# Editing a nanobody against cytidine deaminase

The target is a cytidine deaminase from Mycoplasmatota, an enzyme that converts cytidine to uridine.

Target sequence: MKYLEMLTNLQKNAYAPYSNFPVSSIIIDKENNIWKGINVENAAYPSGICAERVAIFSAVASGKKPGDFKEVHILSNSDFFIVPCGGCLQVLCEFLDSNTPIFMYKKTGEMDKKILKNLLPFGFSKDFF

Starting nanobody: QVQLQESGGGLVQPGGSLRLSCAASGLTGSIYEMSWYRQAPGKERELVATTIGAEGRTQYADSVKGRFTISRDNAKNTVSLQMNSLKPEDTAVYYCNLIEEGTVYYADYWGQGTQVTVSS

Structure prediction before any mutation:
Amino acid sequence: MKYLEMLTNLQKNAYAPYSNFPVSSIIIDKENNIWKGINVENAAYPSGICAERVAIFSAVASGKKPGDFKEVHILSNSDFFIVPCGGCLQVLCEFLDSNTPIFMYKKTGEMDKKILKNLLPFGFSKDFF
Amino acid sequence: QVQLQESGGGLVQPGGSLRLSCAASGLTGSIYEMSWYRQAPGKERELVATTIGAEGRTQYADSVKGRFTISRDNAKNTVSLQMNSLKPEDTAVYYCNLIEEGTVYYADYWGQGTQVTVSS
Repeated sequence: MKYLEMLTNLQKNAYAPYSNFPVSSIIIDKENNIWKGINVENAAYPSGICAERVAIFSAVASGKKPGDFKEVHILSNSDFFIVPCGGCLQVLCEFLDSNTPIFMYKKTGEMDKKILKNLLPFGFSKDFF
Repeated sequence: QVQLQESGGGLVQPGGSLRLSCAASGLTGSIYEMSWYRQAPGKERELVATTIGAEGRTQYADSVKGRFTISRDNAKNTVSLQMNSLKPEDTAVYYCNLIEEGTVYYADYWGQGTQVTVSS
């Protein structure tokens, strides 16, 4: 309820002229700061960036470190729950504890919760070095 | 640093009224949202009422609709909760919550709480 309205307002800032599929995300750190993100598309699609990457990179640029985060919330303009792609999940795995909840919202406001490790159970990590 | 000061709690008889107030100081950004939450012993903290955005749109928990009124004074950075027709089940610690909107993140602040006791 609280975060849905925040995500809806934030989504208006998304840059999605090619897909017309705006996405907003917030990532909440353990100090309860709420980092903002929206997708930024590119005509060369591989050069685009997803909302959750914008949020997490902004937080890191402001001094946050791996382990400082506790939840992710994502709103899309879909009738379906939209799961982050594998690339975006891999980025999240760098900074989030594997048990971190990811909350996904439909445009209707309906919400689903998944745990990061269940979305990307064998992601590449520093443990492989 | 933002600080929130709640006031107005106390002991009241069923059917009575109280008015809670919360003043914010130390803001460097704009107020996105100011809210009242409550927590009764052994229960989870729950949203009671909130004001959102520059227009101050209000929302209420179903259990308090028609009895409680939230209002915000943006000039004083103050939110108030007028509580009428109080019931024993309204007994809780009431917390002020403020969401400050910054450029890259929203900052979330909590007051220390004020006790409201409704006792026959």

The site combines target Lys2, a helix bearing Glu5, Met6 and Asn9, and a strand running from Asn32 to Lys36. The nanobody's CDR3 loop lies along the strand, while CDR1 and CDR2 meet the helix. Numbering is sequential along each chain, without an antibody scheme.

All structures and binding changes here are computed, and none is measured in the lab. Each candidate edits the working design, the best nanobody so far, and is compared with it.

## 1. I52T and Y105F

What's the verdict on I52T with Y105F?

Result: Neutral, with predicted binding about unchanged. In CDR2, the smaller Thr52 only grazes target Glu5, which Ile52 packs against. In CDR3, Phe105 keeps the tyrosine's contacts with target Asn33 and Trp35, suggesting the hydroxyl is dispensable.

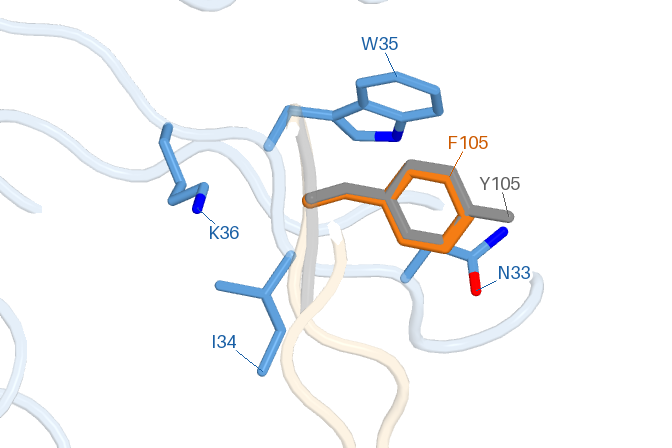
Y105F beside target Asn33 to Lys36, with the old side chain gray, the new one orange and target residues blue. In every panel, a dashed line is a polar contact in that particular model; the description keeps to bonds found in a majority of the models.

## 2. G102F

Does G102F make a stronger binder, a weaker one, or no change?

Result: A stronger binder in the prediction, and G102F enters the working design. This CDR3 position keeps its backbone hydrogen bond to target Lys36 and adds no contact, so the contacts leave the gain unexplained. Replacing flexible glycine may steady the loop.

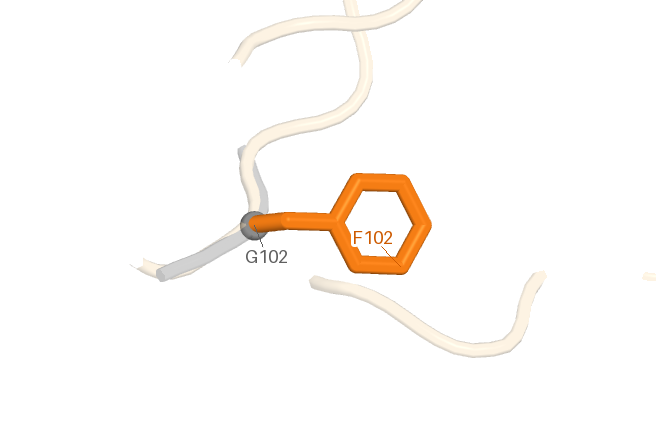
G102F, with no target residue close enough to draw.

## 3. T103P

Your budget covers only candidates that improve binding. Does T103P qualify?

Result: It doesn't; predicted binding is flat. Pro103 in CDR3 retains the backbone hydrogen bond to target Lys36. Proline has no amide hydrogen but can still accept a bond through its carbonyl.

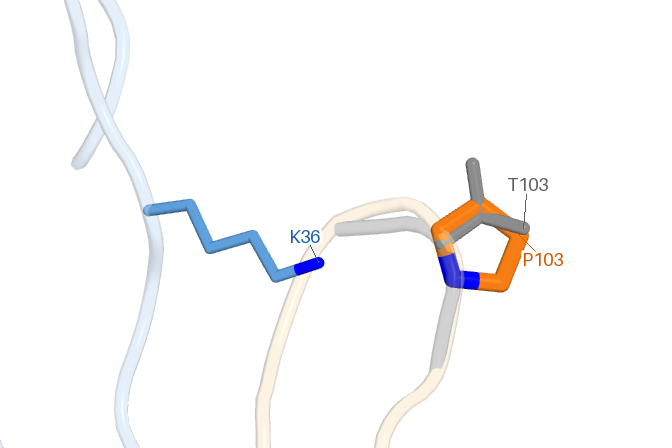
T103P beside target Lys36.

## 4. E101Y, Y105T and Y106T

What's the verdict on E101Y, Y105T and Y106T together?

Result: Unfavourable, with far weaker predicted binding and no reliable placement. These CDR3 edits remove Glu101's salt bridge to target Lys36 and two rings: Tyr105, against target Asn33 and Trp35, and Tyr106, against target Met6, Ile34 and Lys36. Any of these losses could matter.

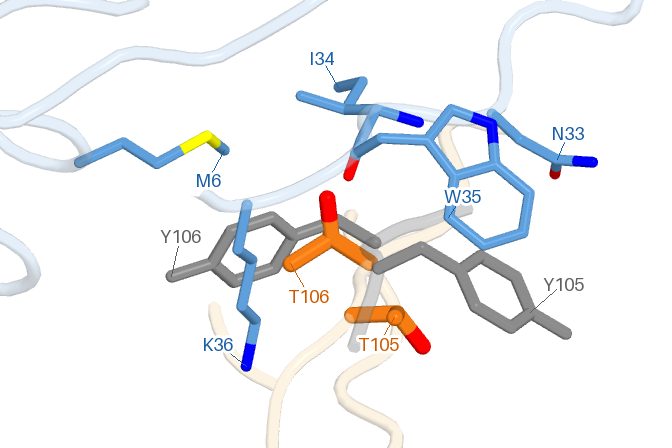
Y105T and Y106T laid onto the earlier pose, near target Met6 and Asn33 to Lys36.

## 5. I52F

Which bin takes I52F: stronger, weaker or no change?

Result: No appreciable change is predicted. Phe52 rests against target Glu5 as isoleucine does, so the larger side chain fits without finding another partner.

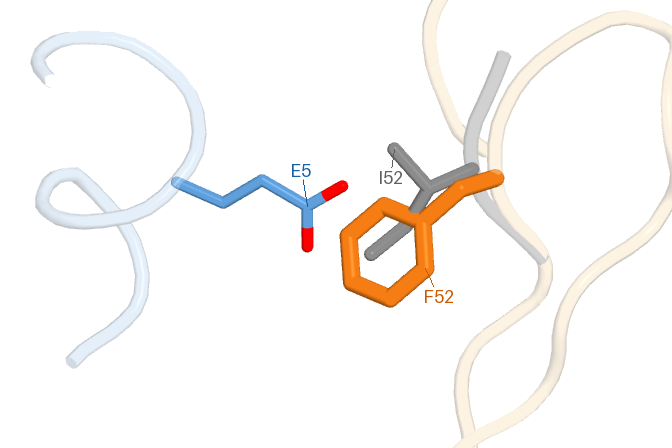
I52F beside target Glu5.

## 6. Y32W and D108F

If only improvements earn a place, does Y32W with D108F qualify?

Result: It doesn't; predicted binding drops sharply and the pose becomes uncertain. Tyr32 in CDR1 normally touches target Met6 and hydrogen-bonds to Asn9, where tryptophan may be too bulky. In CDR3, phenylalanine cannot replace Asp108's salt bridge to target Lys2. Either edit could be responsible.

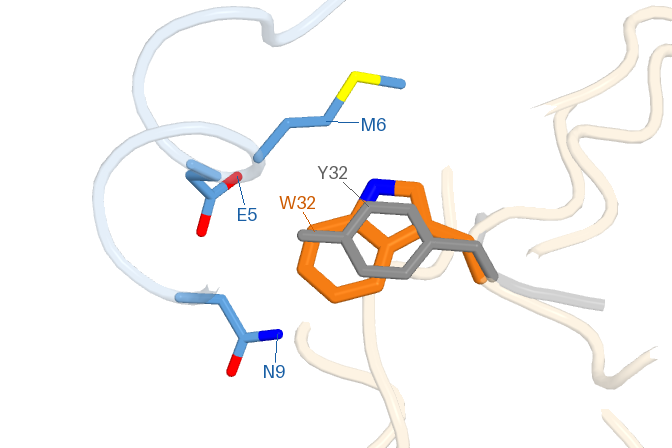
Y32W near target Glu5, Met6 and Asn9.

## 7. R57K, Y105D and A107I

How would you judge R57K, Y105D and A107I together?

Result: Unfavourable, with weaker modelled binding. Lys57 in CDR2 preserves the salt bridge to target Glu5, and Ile107 in CDR3, like alanine, only brushes target Asn32 and Asn33. Asp105 still touches target Trp35 but loses Asn33. Trading that ring for a short acid is the likeliest cost, although binder Ile99 gains packing on target Met6.

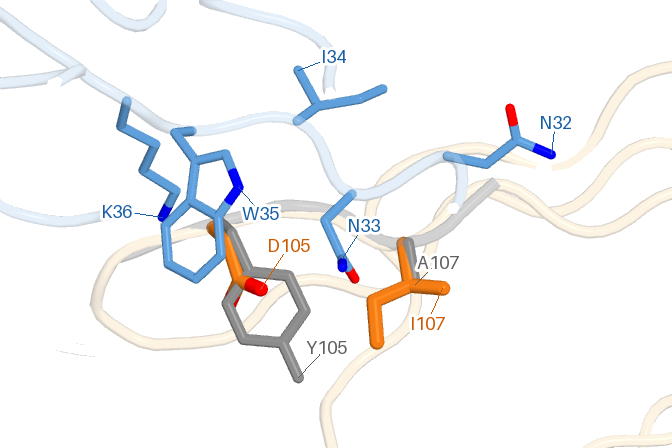
Y105D and A107I along target Asn32 to Lys36.

## 8. N97G and E101R

Is the candidate with N97G and E101R stronger, weaker or unchanged?

Result: Much weaker by prediction, with no dependable pose. Asn97 in CDR3 has only a glancing contact with target Lys2, though glycine could loosen the loop. E101R reverses the charge that pairs with target Lys36, plausibly turning attraction into repulsion.

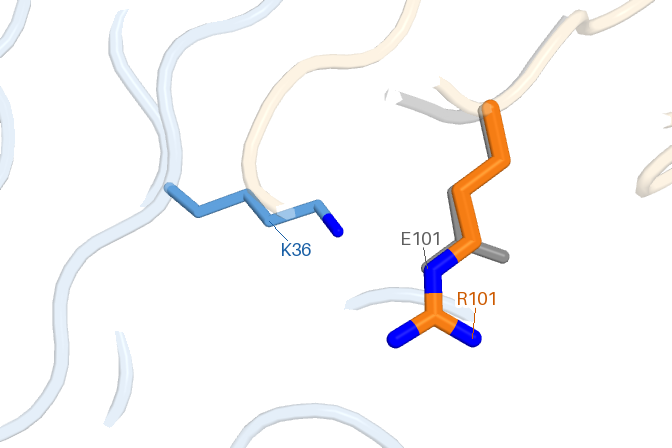
E101R laid onto the earlier pose, beside target Lys36.

## 9. Y32F, N97F and Y105I

Would you spend that budget on Y32F, N97F and Y105I together?

Result: No; predicted binding falls steeply, and no trustworthy complex emerges. The edits remove Tyr32's hydrogen-bonding hydroxyl near target Asn9, add bulk at the base of CDR3, and take away the ring against target Asn33 and Trp35. Their effects cannot be separated here.

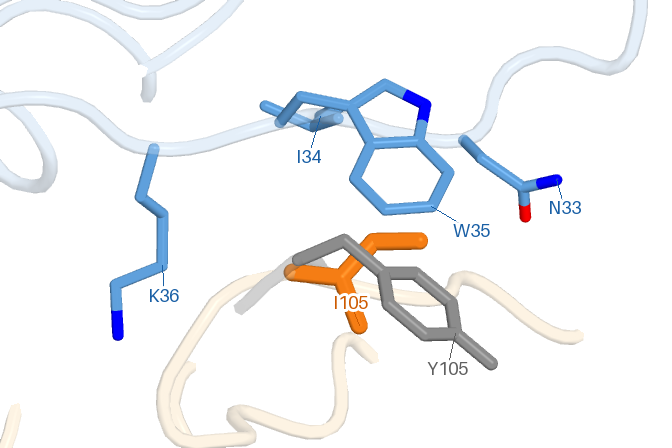
Y105I beside target Asn33 to Lys36.

## 10. I99D and D108Q

What's the verdict on I99D with D108Q?

Result: Unfavourable, as computed binding weakens. Asp99 in CDR3 replaces light contacts with target Lys2 and Met6 with a salt bridge to Lys2. Gln108 loses its own bridge to that lysine, keeps the backbone bond to target Asn32 and now touches Ile34. Apparently, moving the acid is not an even trade.

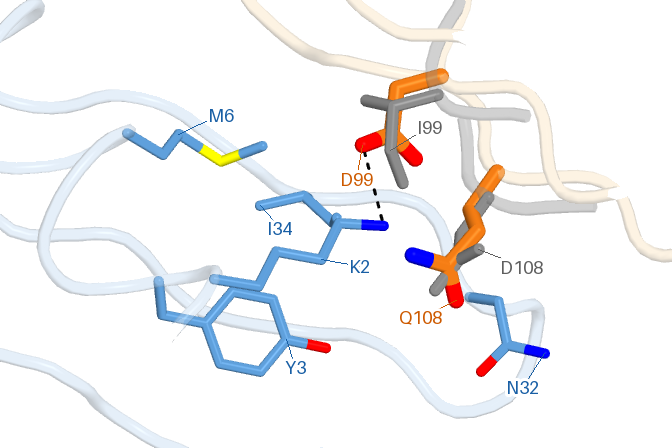
I99D and D108Q near target Lys2, Met6, Asn32 and Ile34.

## 11. R57E and F102E

Where does R57E with F102E belong: stronger, weaker or no change?

Result: A weaker binder in the model. Glu57 now shares the charge of target Glu5, and the salt bridge disappears, as does binder Ile52's packing there. Glu102 keeps the backbone bond to target Lys36, but losing the earlier phenylalanine may also contribute.

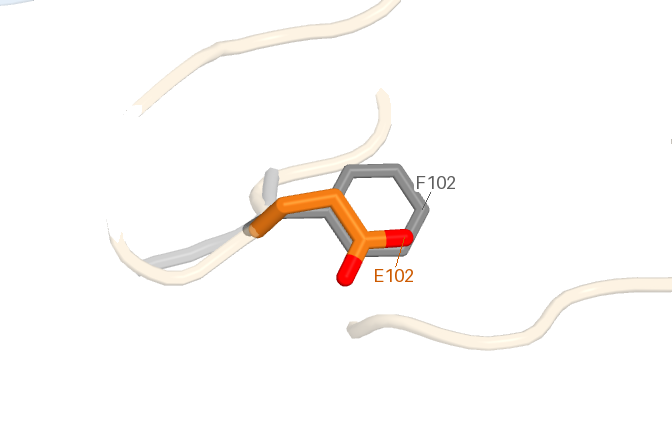
F102E, with no target residue near enough to show.

## 12. I52F, V104L and Y106F

Do I52F, V104L and Y106F together qualify as an improvement?

Result: They do; predicted binding rises, and all three join the working design. The partners stay the same: Phe52 meets target Glu5, Leu104 meets Trp35, and Phe106 meets Met6, Ile34 and Lys36. Backbone bonds to target Lys36 and Ile34 persist. Since I52F alone is neutral, a better hydrophobic fit in CDR3 is a plausible cause.

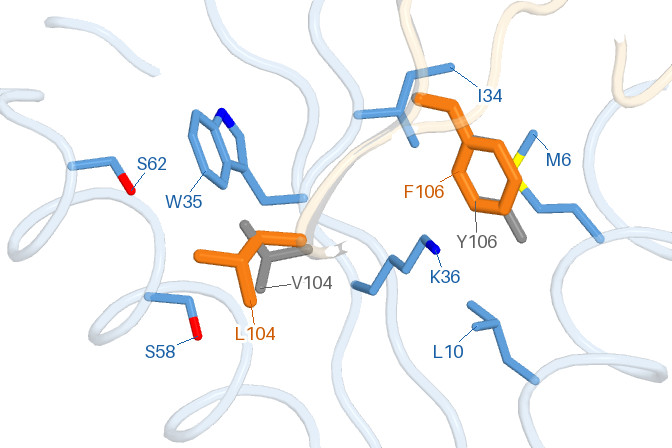
V104L and Y106F near target Met6, Leu10, Ile34 to Lys36, Ser58 and Ser62.

## 13. Y32F, Y105D and F106P

What's your call on Y32F, Y105D and F106P?

Result: Unfavourable, with far weaker predicted binding and an unresolved pose. Besides the hydroxyl at binder position 32, both rings along the target strand go. Pro106 also lacks the amide hydrogen used in strand pairing, which probably disrupts the backbone link to target Ile34.

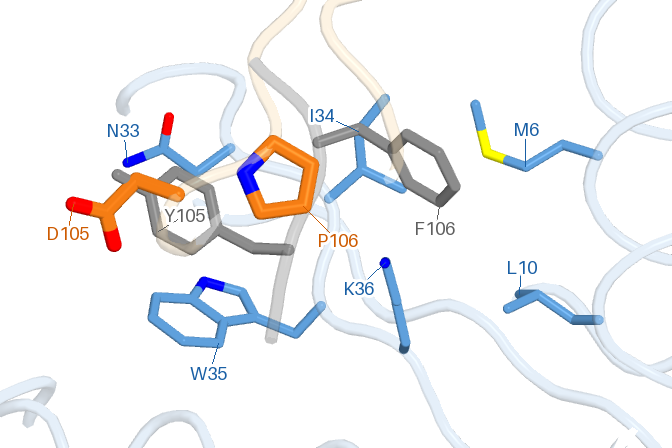
Y105D and F106P laid onto the earlier pose, near target Met6, Leu10 and Asn33 to Lys36.

## 14. Y32F and T103P

Do Y32F and T103P make the binder stronger, weaker or no different?

Result: Stronger, the model predicts, and both edits are carried forward. Phe32 gives up the hydrogen bond to target Asn9 but packs across Glu5, Met6 and Asn9, while binder Ile99 gains contact with target Met6. Pro103 keeps the backbone bond to target Lys36. T103P's earlier neutral result points toward Y32F, though the background has changed. The steep losses in candidates 9 and 13 therefore probably stem from their other edits.

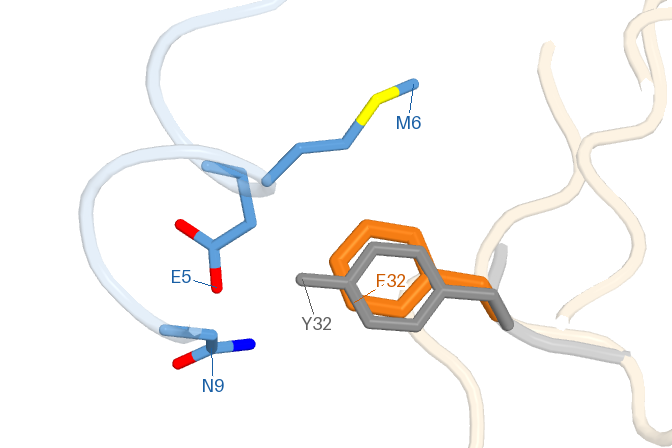
Y32F beside target Glu5, Met6 and Asn9.

## 15. R57K

With funds only for improvements, does R57K qualify?

Result: It doesn't; expected binding stays level. Lysine keeps arginine's salt bridge to target Glu5, suggesting either positive side chain serves. This also makes R57K an unlikely cause of the decline in candidate 7.

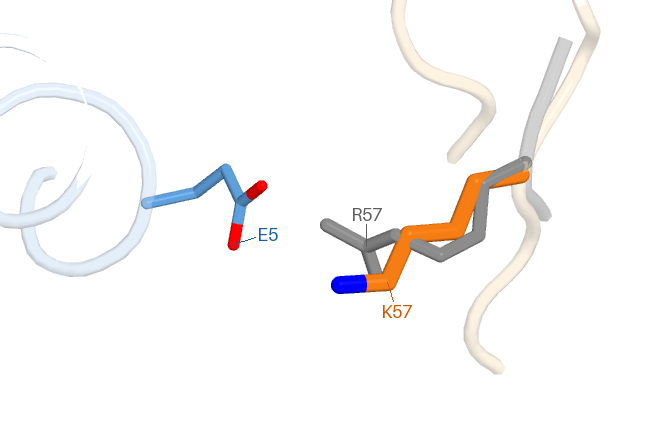
R57K beside target Glu5.

## 16. R57I and F106R

What's the verdict on R57I with F106R?

Result: Unfavourable, with much weaker predicted binding. The nanobody takes a different pose, where Ile57 touches target Phe122, and Arg106 meets target Val83 and Cys85. Removing the charge facing target Glu5 while placing one against nonpolar Met6 and Ile34 probably spoils the original fit.

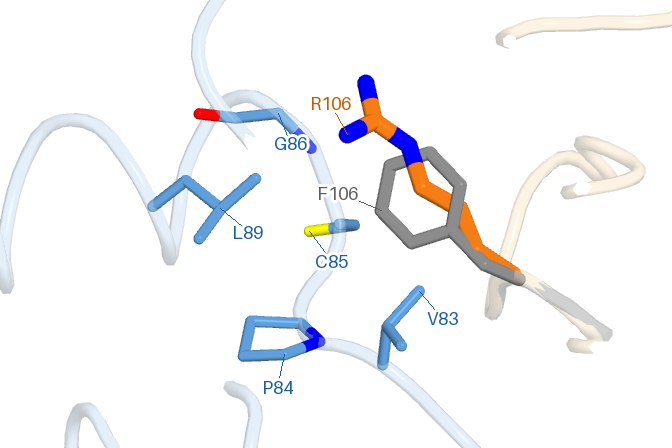
F106R near target Val83 to Gly86 and Leu89, with the old binder laid onto the new pose.

## 17. L104F

How would you sort L104F: stronger, weaker or no change?

Result: No real change is predicted. Phe104 holds the backbone bond to target Lys36 but loses leucine's packing on Trp35, so that side-chain contact appears negotiable.

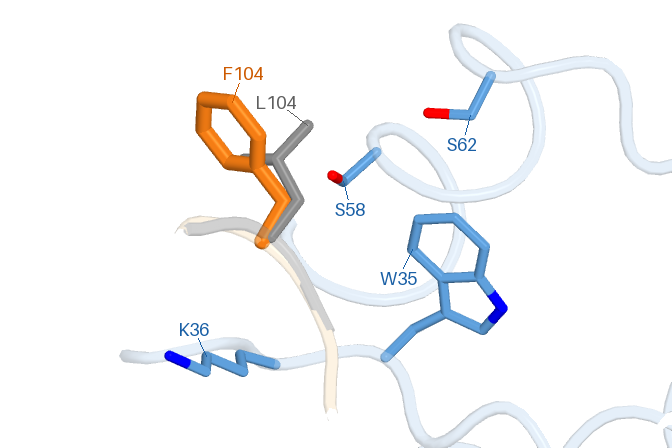
L104F near target Trp35, Lys36, Ser58 and Ser62.

## 18. E101Y and L104D

Does E101Y with L104D earn a share of the budget?

Result: It doesn't; predicted binding plunges, leaving no credible placement. Tyr101 cannot form the salt bridge to target Lys36, and Asp104 puts a charge where leucine lies against target Trp35. Every candidate that replaces Glu101 fares very poorly, but each carries other edits too.

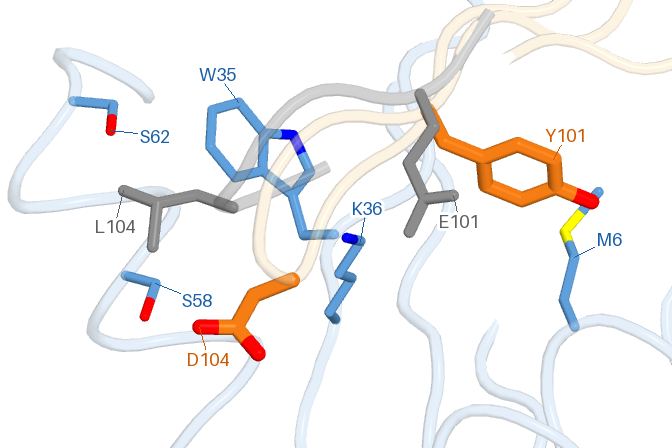
E101Y and L104D laid onto the earlier pose, near target Met6, Trp35, Lys36, Ser58 and Ser62.

## What this target wants

The best design is candidate 14, carrying Y32F, I52F, G102F, T103P, V104L and Y106F. Its predicted binding is far better than the starting nanobody's, and its interface is modelled with confidence.

Final sequence: QVQLQESGGGLVQPGGSLRLSCAASGLTGSIFEMSWYRQAPGKERELVATTFGAEGRTQYADSVKGRFTISRDNAKNTVSLQMNSLKPEDTAVYYCNLIEEFPLYFADYWGQGTQVTVSS

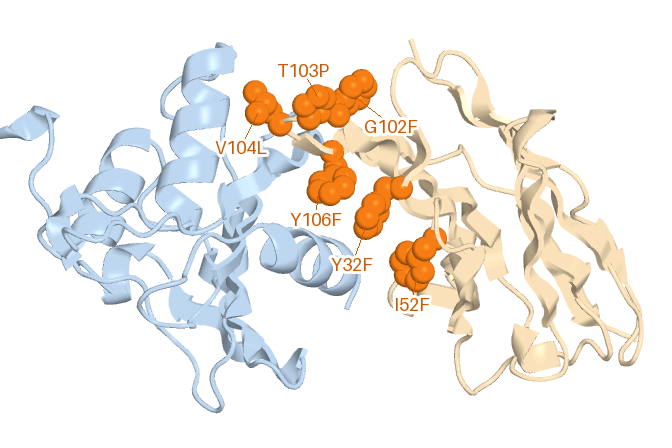
The final complex, with the target pale blue, the binder pale orange and side chains that differ from the start as orange spheres.

The predictions favour a CDR3 whose backbone pairs with target Ile34 and Lys36 through binder positions 106 and 104. They favour a hydrophobic side chain at 104, a ring at 105 against target Asn33 and Trp35, and phenylalanine at 106 and 32, both touching target Met6. Phenylalanine also helps at binder position 102, for reasons the contacts do not reveal, while position 52 tolerates several sizes.

Around this core, the favoured designs keep three charge pairs: binder Arg57 or Lys57 with target Glu5, binder Glu101 with target Lys36, and binder Asp108 with target Lys2.

The predictions argue against removing or reversing those charges, stripping the rings from binder positions 105 and 106, adding charges at 104 to 106, or putting proline at 106. These warnings come from combined edits, so each individual penalty remains an inference.